# Side-chain swaps in a minibinder against a LuxR family regulator

The target was a LuxR family transcriptional regulator from Actinomycetes.

Target sequence: MESVSLTSLAEEQLKAARAAHSGRASHTLHGGHTHELRQTVVALLAGHELSEHDSPGQASLQVLQGHVHLTAGDAGWDGKTGDYVVIPPQRHSLQAVDDSVVLLTVFKSLPSV

Starting minibinder sequence: DFDFDKFSSKEKKEFEKALEVLYDEAERMIAQGKSLDDFFAFVARKAKNSPAYYLILKELLRYAKENNATLEEVLEYIEKMLDFLFVLLYL

In silico complex, binder last:
Amino acid sequence: MESVSLTSLAEEQLKAARAAHSGRASHTLHGGHTHELRQTVVALLAGHELSEHDSPGQASLQVLQGHVHLTAGDAGWDGKTGDYVVIPPQRHSLQAVDDSVVLLTVFKSLPSV
Amino acid sequence: DFDFDKFSSKEKKEFEKALEVLYDEAERMIAQGKSLDDFFAFVARKAKNSPAYYLILKELLRYAKENNATLEEVLEYIEKMLDFLFVLLYL
């Protein structure tokens, strides 16, 4: 069986985000475009955001470190280290209030052909 | 690095679909023992009528030249591009 420390990975991704001009870094923990279950660790420096996007339908967000603000329509959610949320099935955006690392888990149906 | 952030959501989804096609084809070509040149000929044919494939071709050619990349390394780069794009589209 394969394993990784999410704590160690989060620190590595924060380091990478600090080195990136975008203030962002990501690392695929599990899965890729050929998998229905996909899990990605995303680091985002304070004040950076991911623009409003369509929902993939079934997704969750775990805050591994920091403080993020999730907006979906009129609803807002503040998540801190250890918090978890199901991402609503609607357009949403994510802002890092502090330097943050999140685990994104997505179920995405594969095309039949 | 390729800057997906400047493109619309519709354009990002077009890139995603194109990159998935290219990933699958590169994987098949590796299994068949085909060359990097064979792969780029395929991409060039797709790019004739597609701005998305054209821009991807330019980026993959740049990457391959700068890194003296094998087809296997280009496949890995396509997967990295897909991973970045997934975050931008779905988070």

Every structure and ranking below was predicted by computation, and none was measured in an experiment.

## Helix 4 and its neighbours along the target's strands

Mutant 1 combined Y23F, L82A and F86P and ranked lower than the starting design, which stayed on as the parent sequence. Binder Tyr23 and Leu82 had rested against target His33, and binder Phe86 against target Arg38 and Val106. The mutant could not be placed reliably on the target, so its contacts were unknown. Proline lacks the amide hydrogen that a helix needs, which made a disturbed helix 4 a plausible cause, but the three swaps were not separated here.

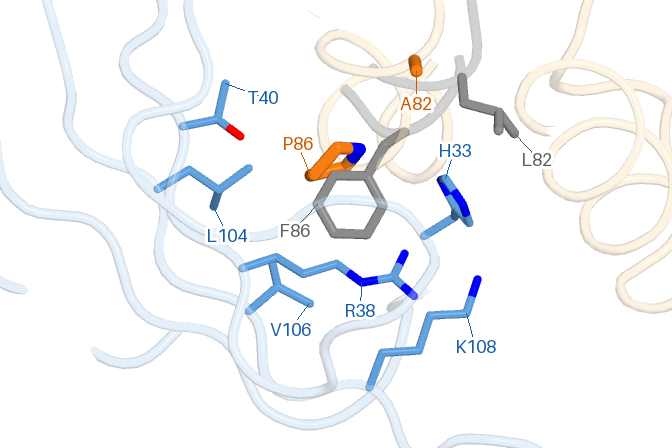
F86P and L82A near target His33, Arg38 and Val106, with old side chains in gray, new ones in orange and target residues in blue. Only one of the repeated predictions is pictured each time, with dashes for its possible hydrogen bonds; the description keeps to bonds found in a majority of the models.

Mutant 2, F84D, ranked higher and became the parent sequence. Phe84, on binder helix 4, had only grazed target Ser26, whereas Asp84 formed a salt bridge with target Arg24. Binder Asp83 also gained hydrogen bonds to target Ser26 and the backbone of Thr28, and binder Leu88 settled against Arg24. Trading an underused aromatic ring for a charge partner probably helped seat the helix along this strand.

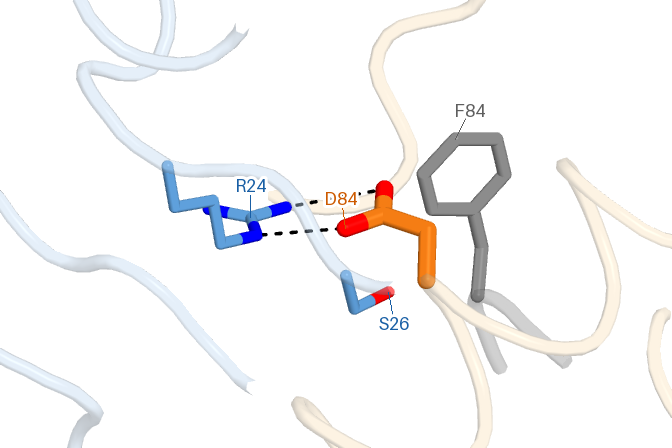
F84D beside target Arg24 and Ser26.

Mutant 3 carried Y90R and ranked about level with the parent sequence, so it was not kept. Tyr90, at the end of binder helix 4, had lain against target Pro56 and Lys108. Arg90 made a backbone hydrogen bond to target His92 but brought its positive charge close to Lys108, and binder Leu91 lost contacts with target Val42 and His53. These changes looked unfavourable on balance and did not explain the unchanged rank.

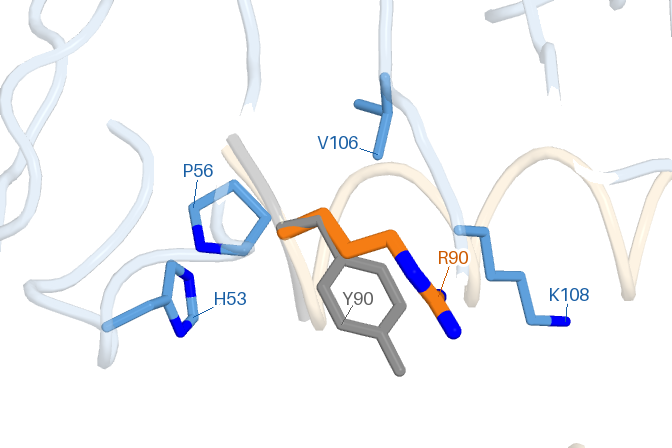
Y90R with target His53, Pro56, Val106 and Lys108.

With F86D, mutant 4 ranked lower and was dropped. The ring of binder Phe86 had covered target Arg38, Leu104 and Val106. Asp86 formed a salt bridge with Arg38 but left the two hydrophobic residues. Binder Tyr90 picked up Val106, while Leu91 lost its backbone hydrogen bond to target His53. The new charge pair apparently could not replace a large nonpolar side chain on this patch.

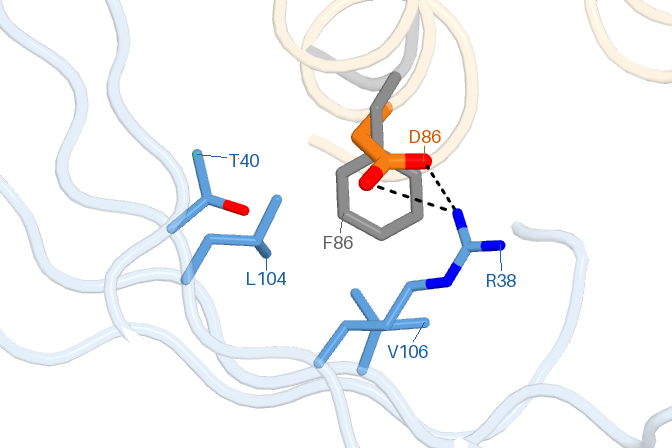
F86D facing target Arg38, Thr40, Leu104 and Val106.

The charge reversal E79K ranked mutant 5 higher, and the swap was carried forward. Binder Glu79 had hydrogen-bonded to target His33 in the starting design but had no stable partner in the parent sequence. Lys79 only brushed target His27 and Thr28, too little to explain the gain. One possibility was that lysine eased repulsion within helix 4, where Asp83 lay one turn away.

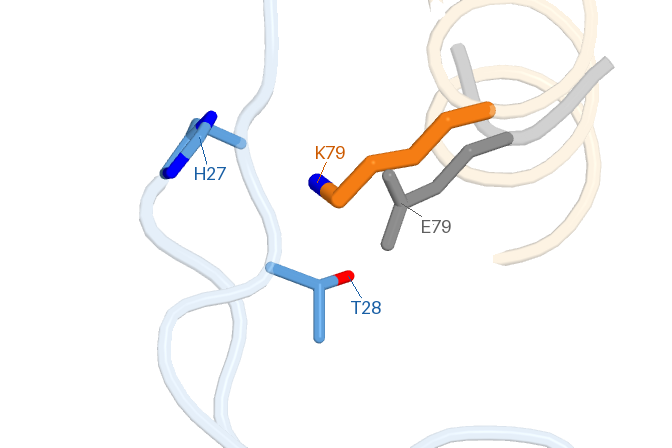
E79K near target His27 and Thr28.

Mutant 6 brought together S9M, E20Q and L82E. It ranked higher, and all three swaps entered the parent sequence. On binder helix 1, Met9 lightly touched target His53 where Ser9 had made no lasting contact, and Gln20 lay against target His33 as Glu20 had. On helix 4, Leu82 had by then lost regular contact with the target, and Glu82 formed a salt bridge with target Arg38. That bridge, added with Phe86 still in place, was the clearest structural change, although no mutant isolated its contribution.

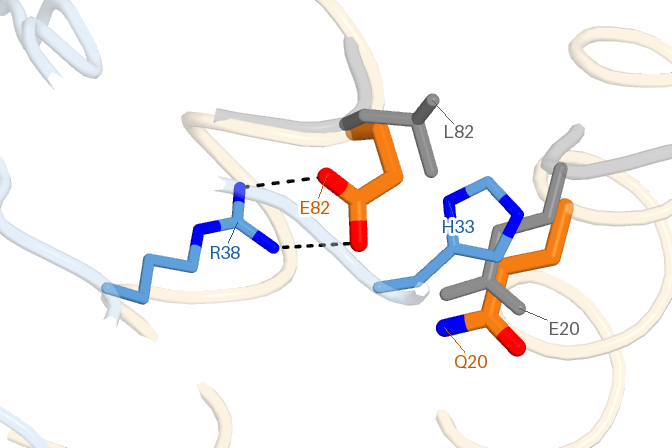
E20Q and L82E with target His33 and Arg38.

## Around target Arg24

Mutant 7, with Q20I, N49R and D84A, ranked lower and was set aside. Binder Ile20 kept the contact that Gln20 had made with target His33, and position 49, on helix 2, engaged the target as neither asparagine nor arginine. Ala84 gave up the salt bridge to target Arg24 and barely reached Ser26, while binder Phe86 slipped off target Leu104. The missing bridge was a natural suspect, but the other swaps could also have mattered.

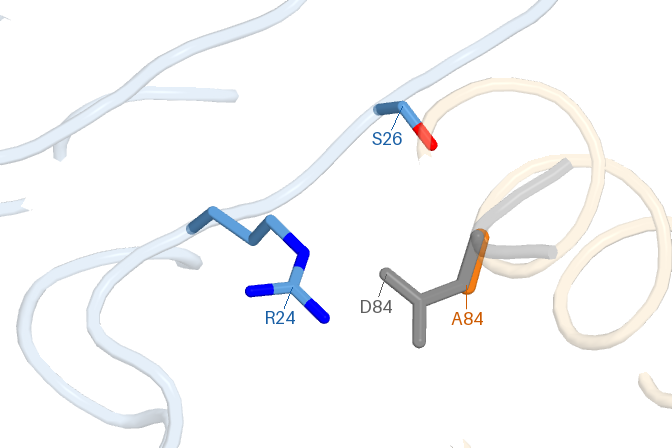
D84A in the triple mutant, with target Arg24 and Ser26.

Mutant 8 carried D84A alone and also ranked lower, leaving Asp84 in the parent sequence. Again the salt bridge to target Arg24 gave way to a faint contact with Ser26. This swap was therefore enough to lower the rank by itself. It suggested that F84D had helped by supplying a carboxylate, beyond any benefit of removing a bulky ring.

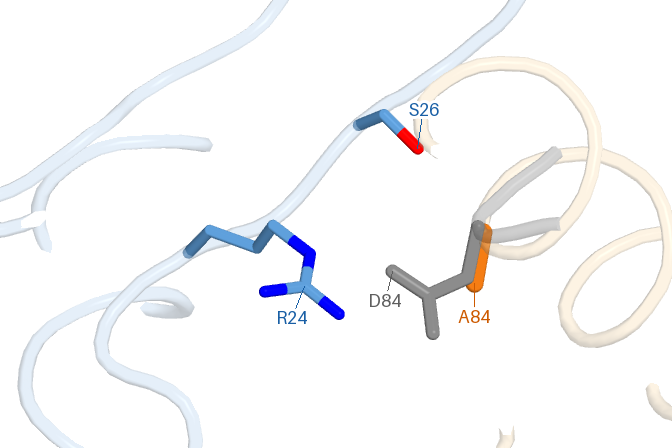
D84A as a single swap, with target Arg24 and Ser26.

L88E, in mutant 9, ranked far lower and was discarded. Binder Leu88 had leaned on target Arg24, and Glu88 kept that contact while adding a salt bridge. However, binder Asp84 lost its own bridge to Arg24 and hydrogen-bonded to target Ser26 instead. Binder Phe86 also lost target Leu104, and Leu91 lost its backbone bond to target His53. The two acids, a helical turn apart, seemed to compete for one arginine, and the charge that replaced leucine may have unsettled the packing around it.

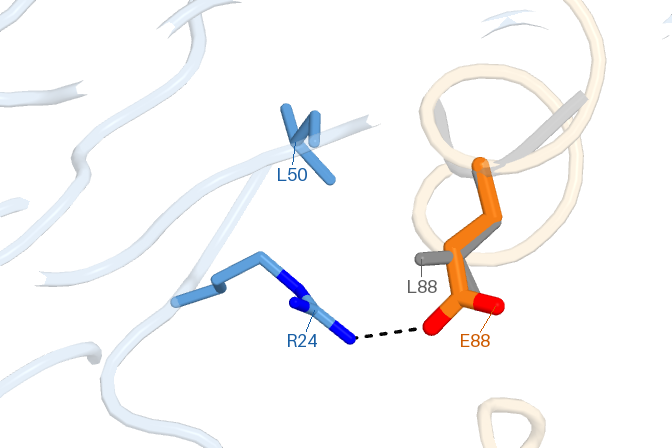
L88E with target Arg24 and Leu50.

## Helix 1 and the target's loops

Mutant 10, K13R, left the rank essentially unchanged, and lysine was retained. Binder Lys13 had paired with target Asp54 in the starting design but had no persistent contact in this parent sequence, and Arg13 found none either. An exchange between two unengaged positive side chains was consistent with a neutral result.

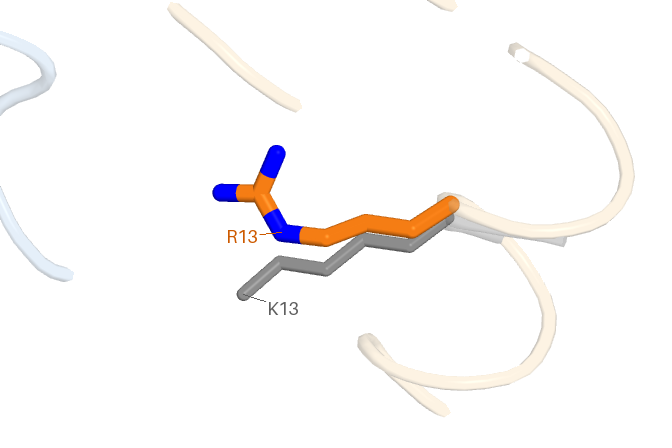
K13R, with no target residue close enough to be drawn.

Mutant 11 made the single swap Y23F and ranked alongside the parent sequence, which kept its tyrosine. Both rings rested on target His33, so the hydroxyl appeared dispensable. Although the surrounding sequence had changed since mutant 1, this pointed toward the helix 4 swaps as the likelier source of that earlier drop.

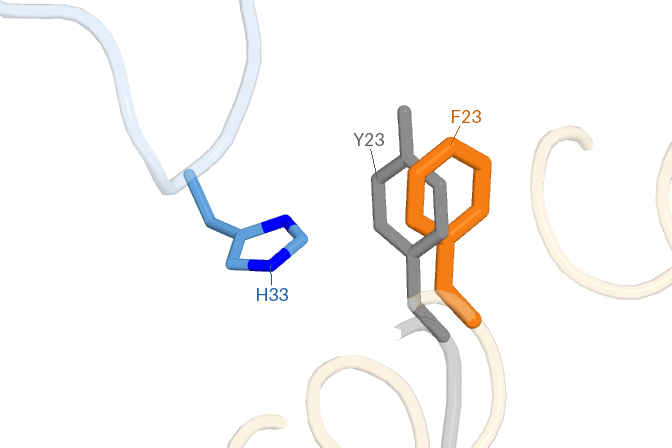
Y23F beside target His33.

E16M ranked mutant 12 higher, making it the new parent sequence. Binder Glu16, originally paired with target Lys108, no longer held a stable contact, and neither did Met16. The differences lay elsewhere. Binder Lys13 regained its salt bridge to target Asp54, and the backbones of Leu88 and Leu89 hydrogen-bonded to target His53. Binder Leu91 lost its bond to His53, and Phe86 lost target Leu104. The benefit was presumably indirect, perhaps because removing a nearby acid freed Lys13 to pair with the target.

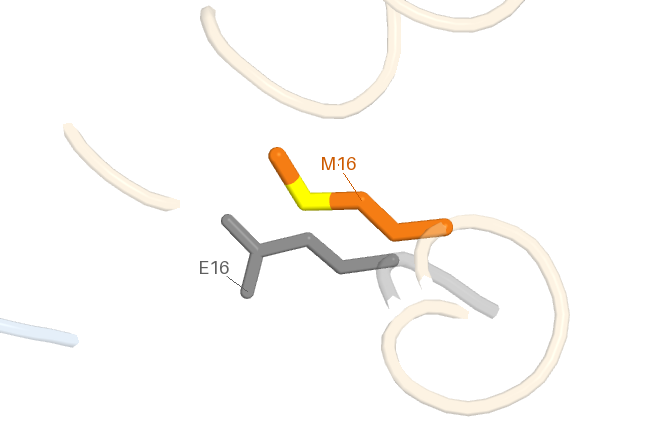
E16M, with no target residue near enough to appear.

## Around target Ser22 and Asp54

Mutant 13, D84Y, ranked far lower than the parent sequence and went no further. Binder Tyr84 hydrogen-bonded to target Ser22 in place of the salt bridge with Arg24. Binder Leu88 also came away from Arg24, and Asp83 from target His27. Phenylalanine, alanine and tyrosine had now each ranked below aspartate here, which suggested a need for the negative charge. The bulk of tyrosine may have added to the cost by displacing its neighbours.

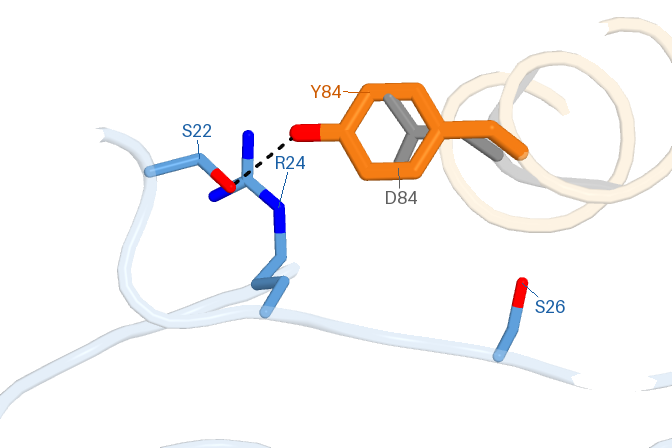
D84Y with target Ser22, Arg24 and Ser26.

Mutant 14 repeated K13R on the newer parent sequence. The rank again held about steady, and the swap was not adopted. This time binder Lys13 had a salt bridge to target Asp54, and Arg13 preserved it, while binder Tyr90 gained a contact with target Lys108. Either positive side chain seemed able to serve the aspartate.

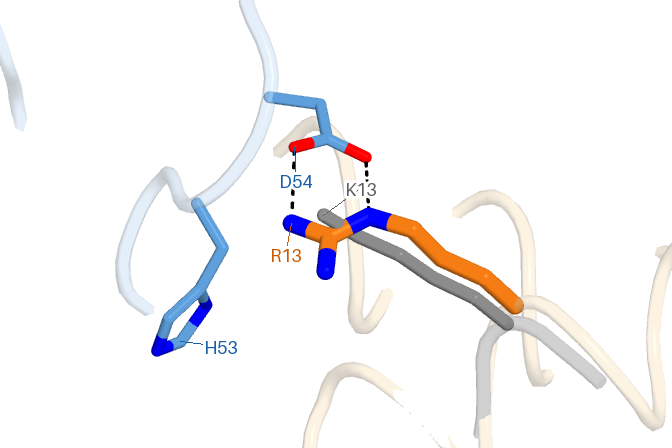
K13R near target His53 and Asp54.

## Helix 3 and the binder's N-terminal loop

L55I made no appreciable difference to the rank of mutant 15, so Leu55 stayed. Neither side chain at this position on binder helix 3 kept contact with the target. The binder apparently tolerated a change in branching between two hydrophobic residues of equal size.

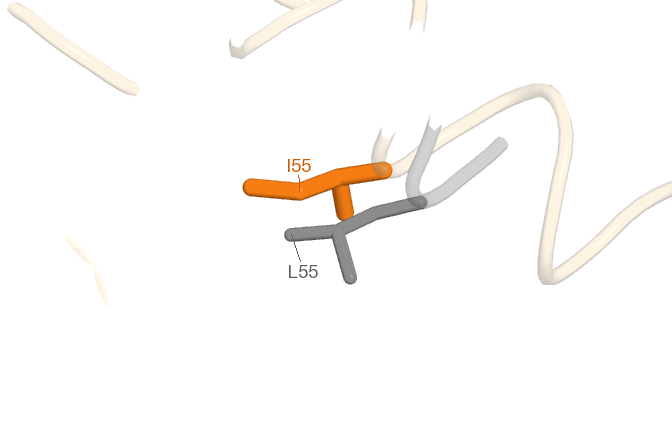
L55I, with no target residue within drawing distance.

Mutant 16 introduced D1Y and ranked lower, so the parent sequence stood. Binder Asp1 had sat against target Ala20 and hydrogen-bonded to His21, whereas Tyr1 held on to neither. The small polar residue probably helped tether the binder's N-terminus to this target loop in a way the larger ring did not.

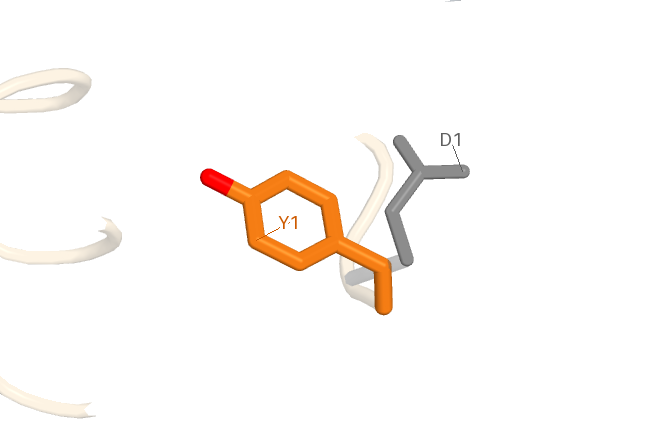
D1Y, with the old binder overlaid on the new pose and no target residue close enough to be drawn.

## The whole interface

The best design overall was mutant 12, which carried S9M, E16M, E20Q, E79K, L82E and F84D. It ranked far higher than the starting design, and its interface was predicted with confidence.

Final minibinder sequence: DFDFDKFSMKEKKEFMKALQVLYDEAERMIAQGKSLDDFFAFVARKAKNSPAYYLILKELLRYAKENNATLEEVLEYIKKMEDDLFVLLYL

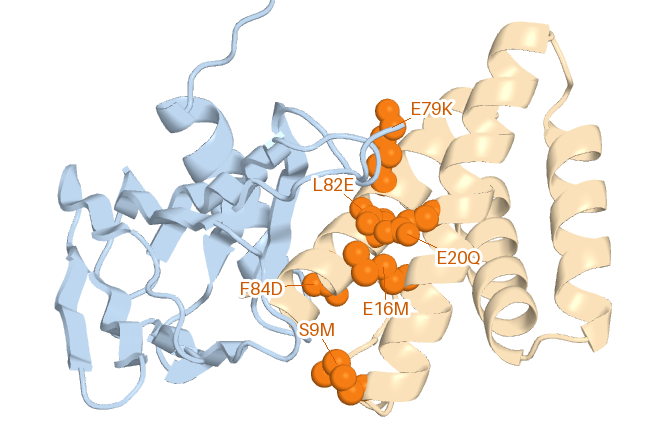
The whole final complex, with the target in pale blue, the binder in pale orange and side chains that differ from the start as orange spheres.

The predictions favoured a binder whose helix 4 offered both acidic and hydrophobic side chains to the target's strands. Binder Asp84, paired with target Arg24, was the best-supported requirement. Binder Glu82 and Asp83 both paired with target Arg38, though neither was tested alone. Position 86 favoured a large nonpolar ring over an acid against target Arg38 and Val106, and position 88 favoured leucine over glutamate against Arg24. Binder Val87 and Leu91, never swapped, covered target Val42 and Leu50, with Leu91 also reaching Leu94 and Leu104. The backbone of binder residues 88 to 91 added hydrogen bonds to target His53, Asp54 and His92.

Around that core, the predictions favoured aspartate at binder position 1 for target His21, and accepted lysine or arginine at 13 for target Asp54 and tyrosine or phenylalanine at 23 for target His33. They also preferred binder Met16 and Lys79 to glutamates that lacked a target partner, for reasons the direct contacts left open. The changes to avoid were removing the charge at 84, putting acids at 86 or 88, placing tyrosine at 1 and, less certainly, putting proline in helix 4. New salt bridges accompanied higher ranks where they replaced side chains that did little at the interface, and lower ranks where they replaced hydrophobic residues already packed against the target.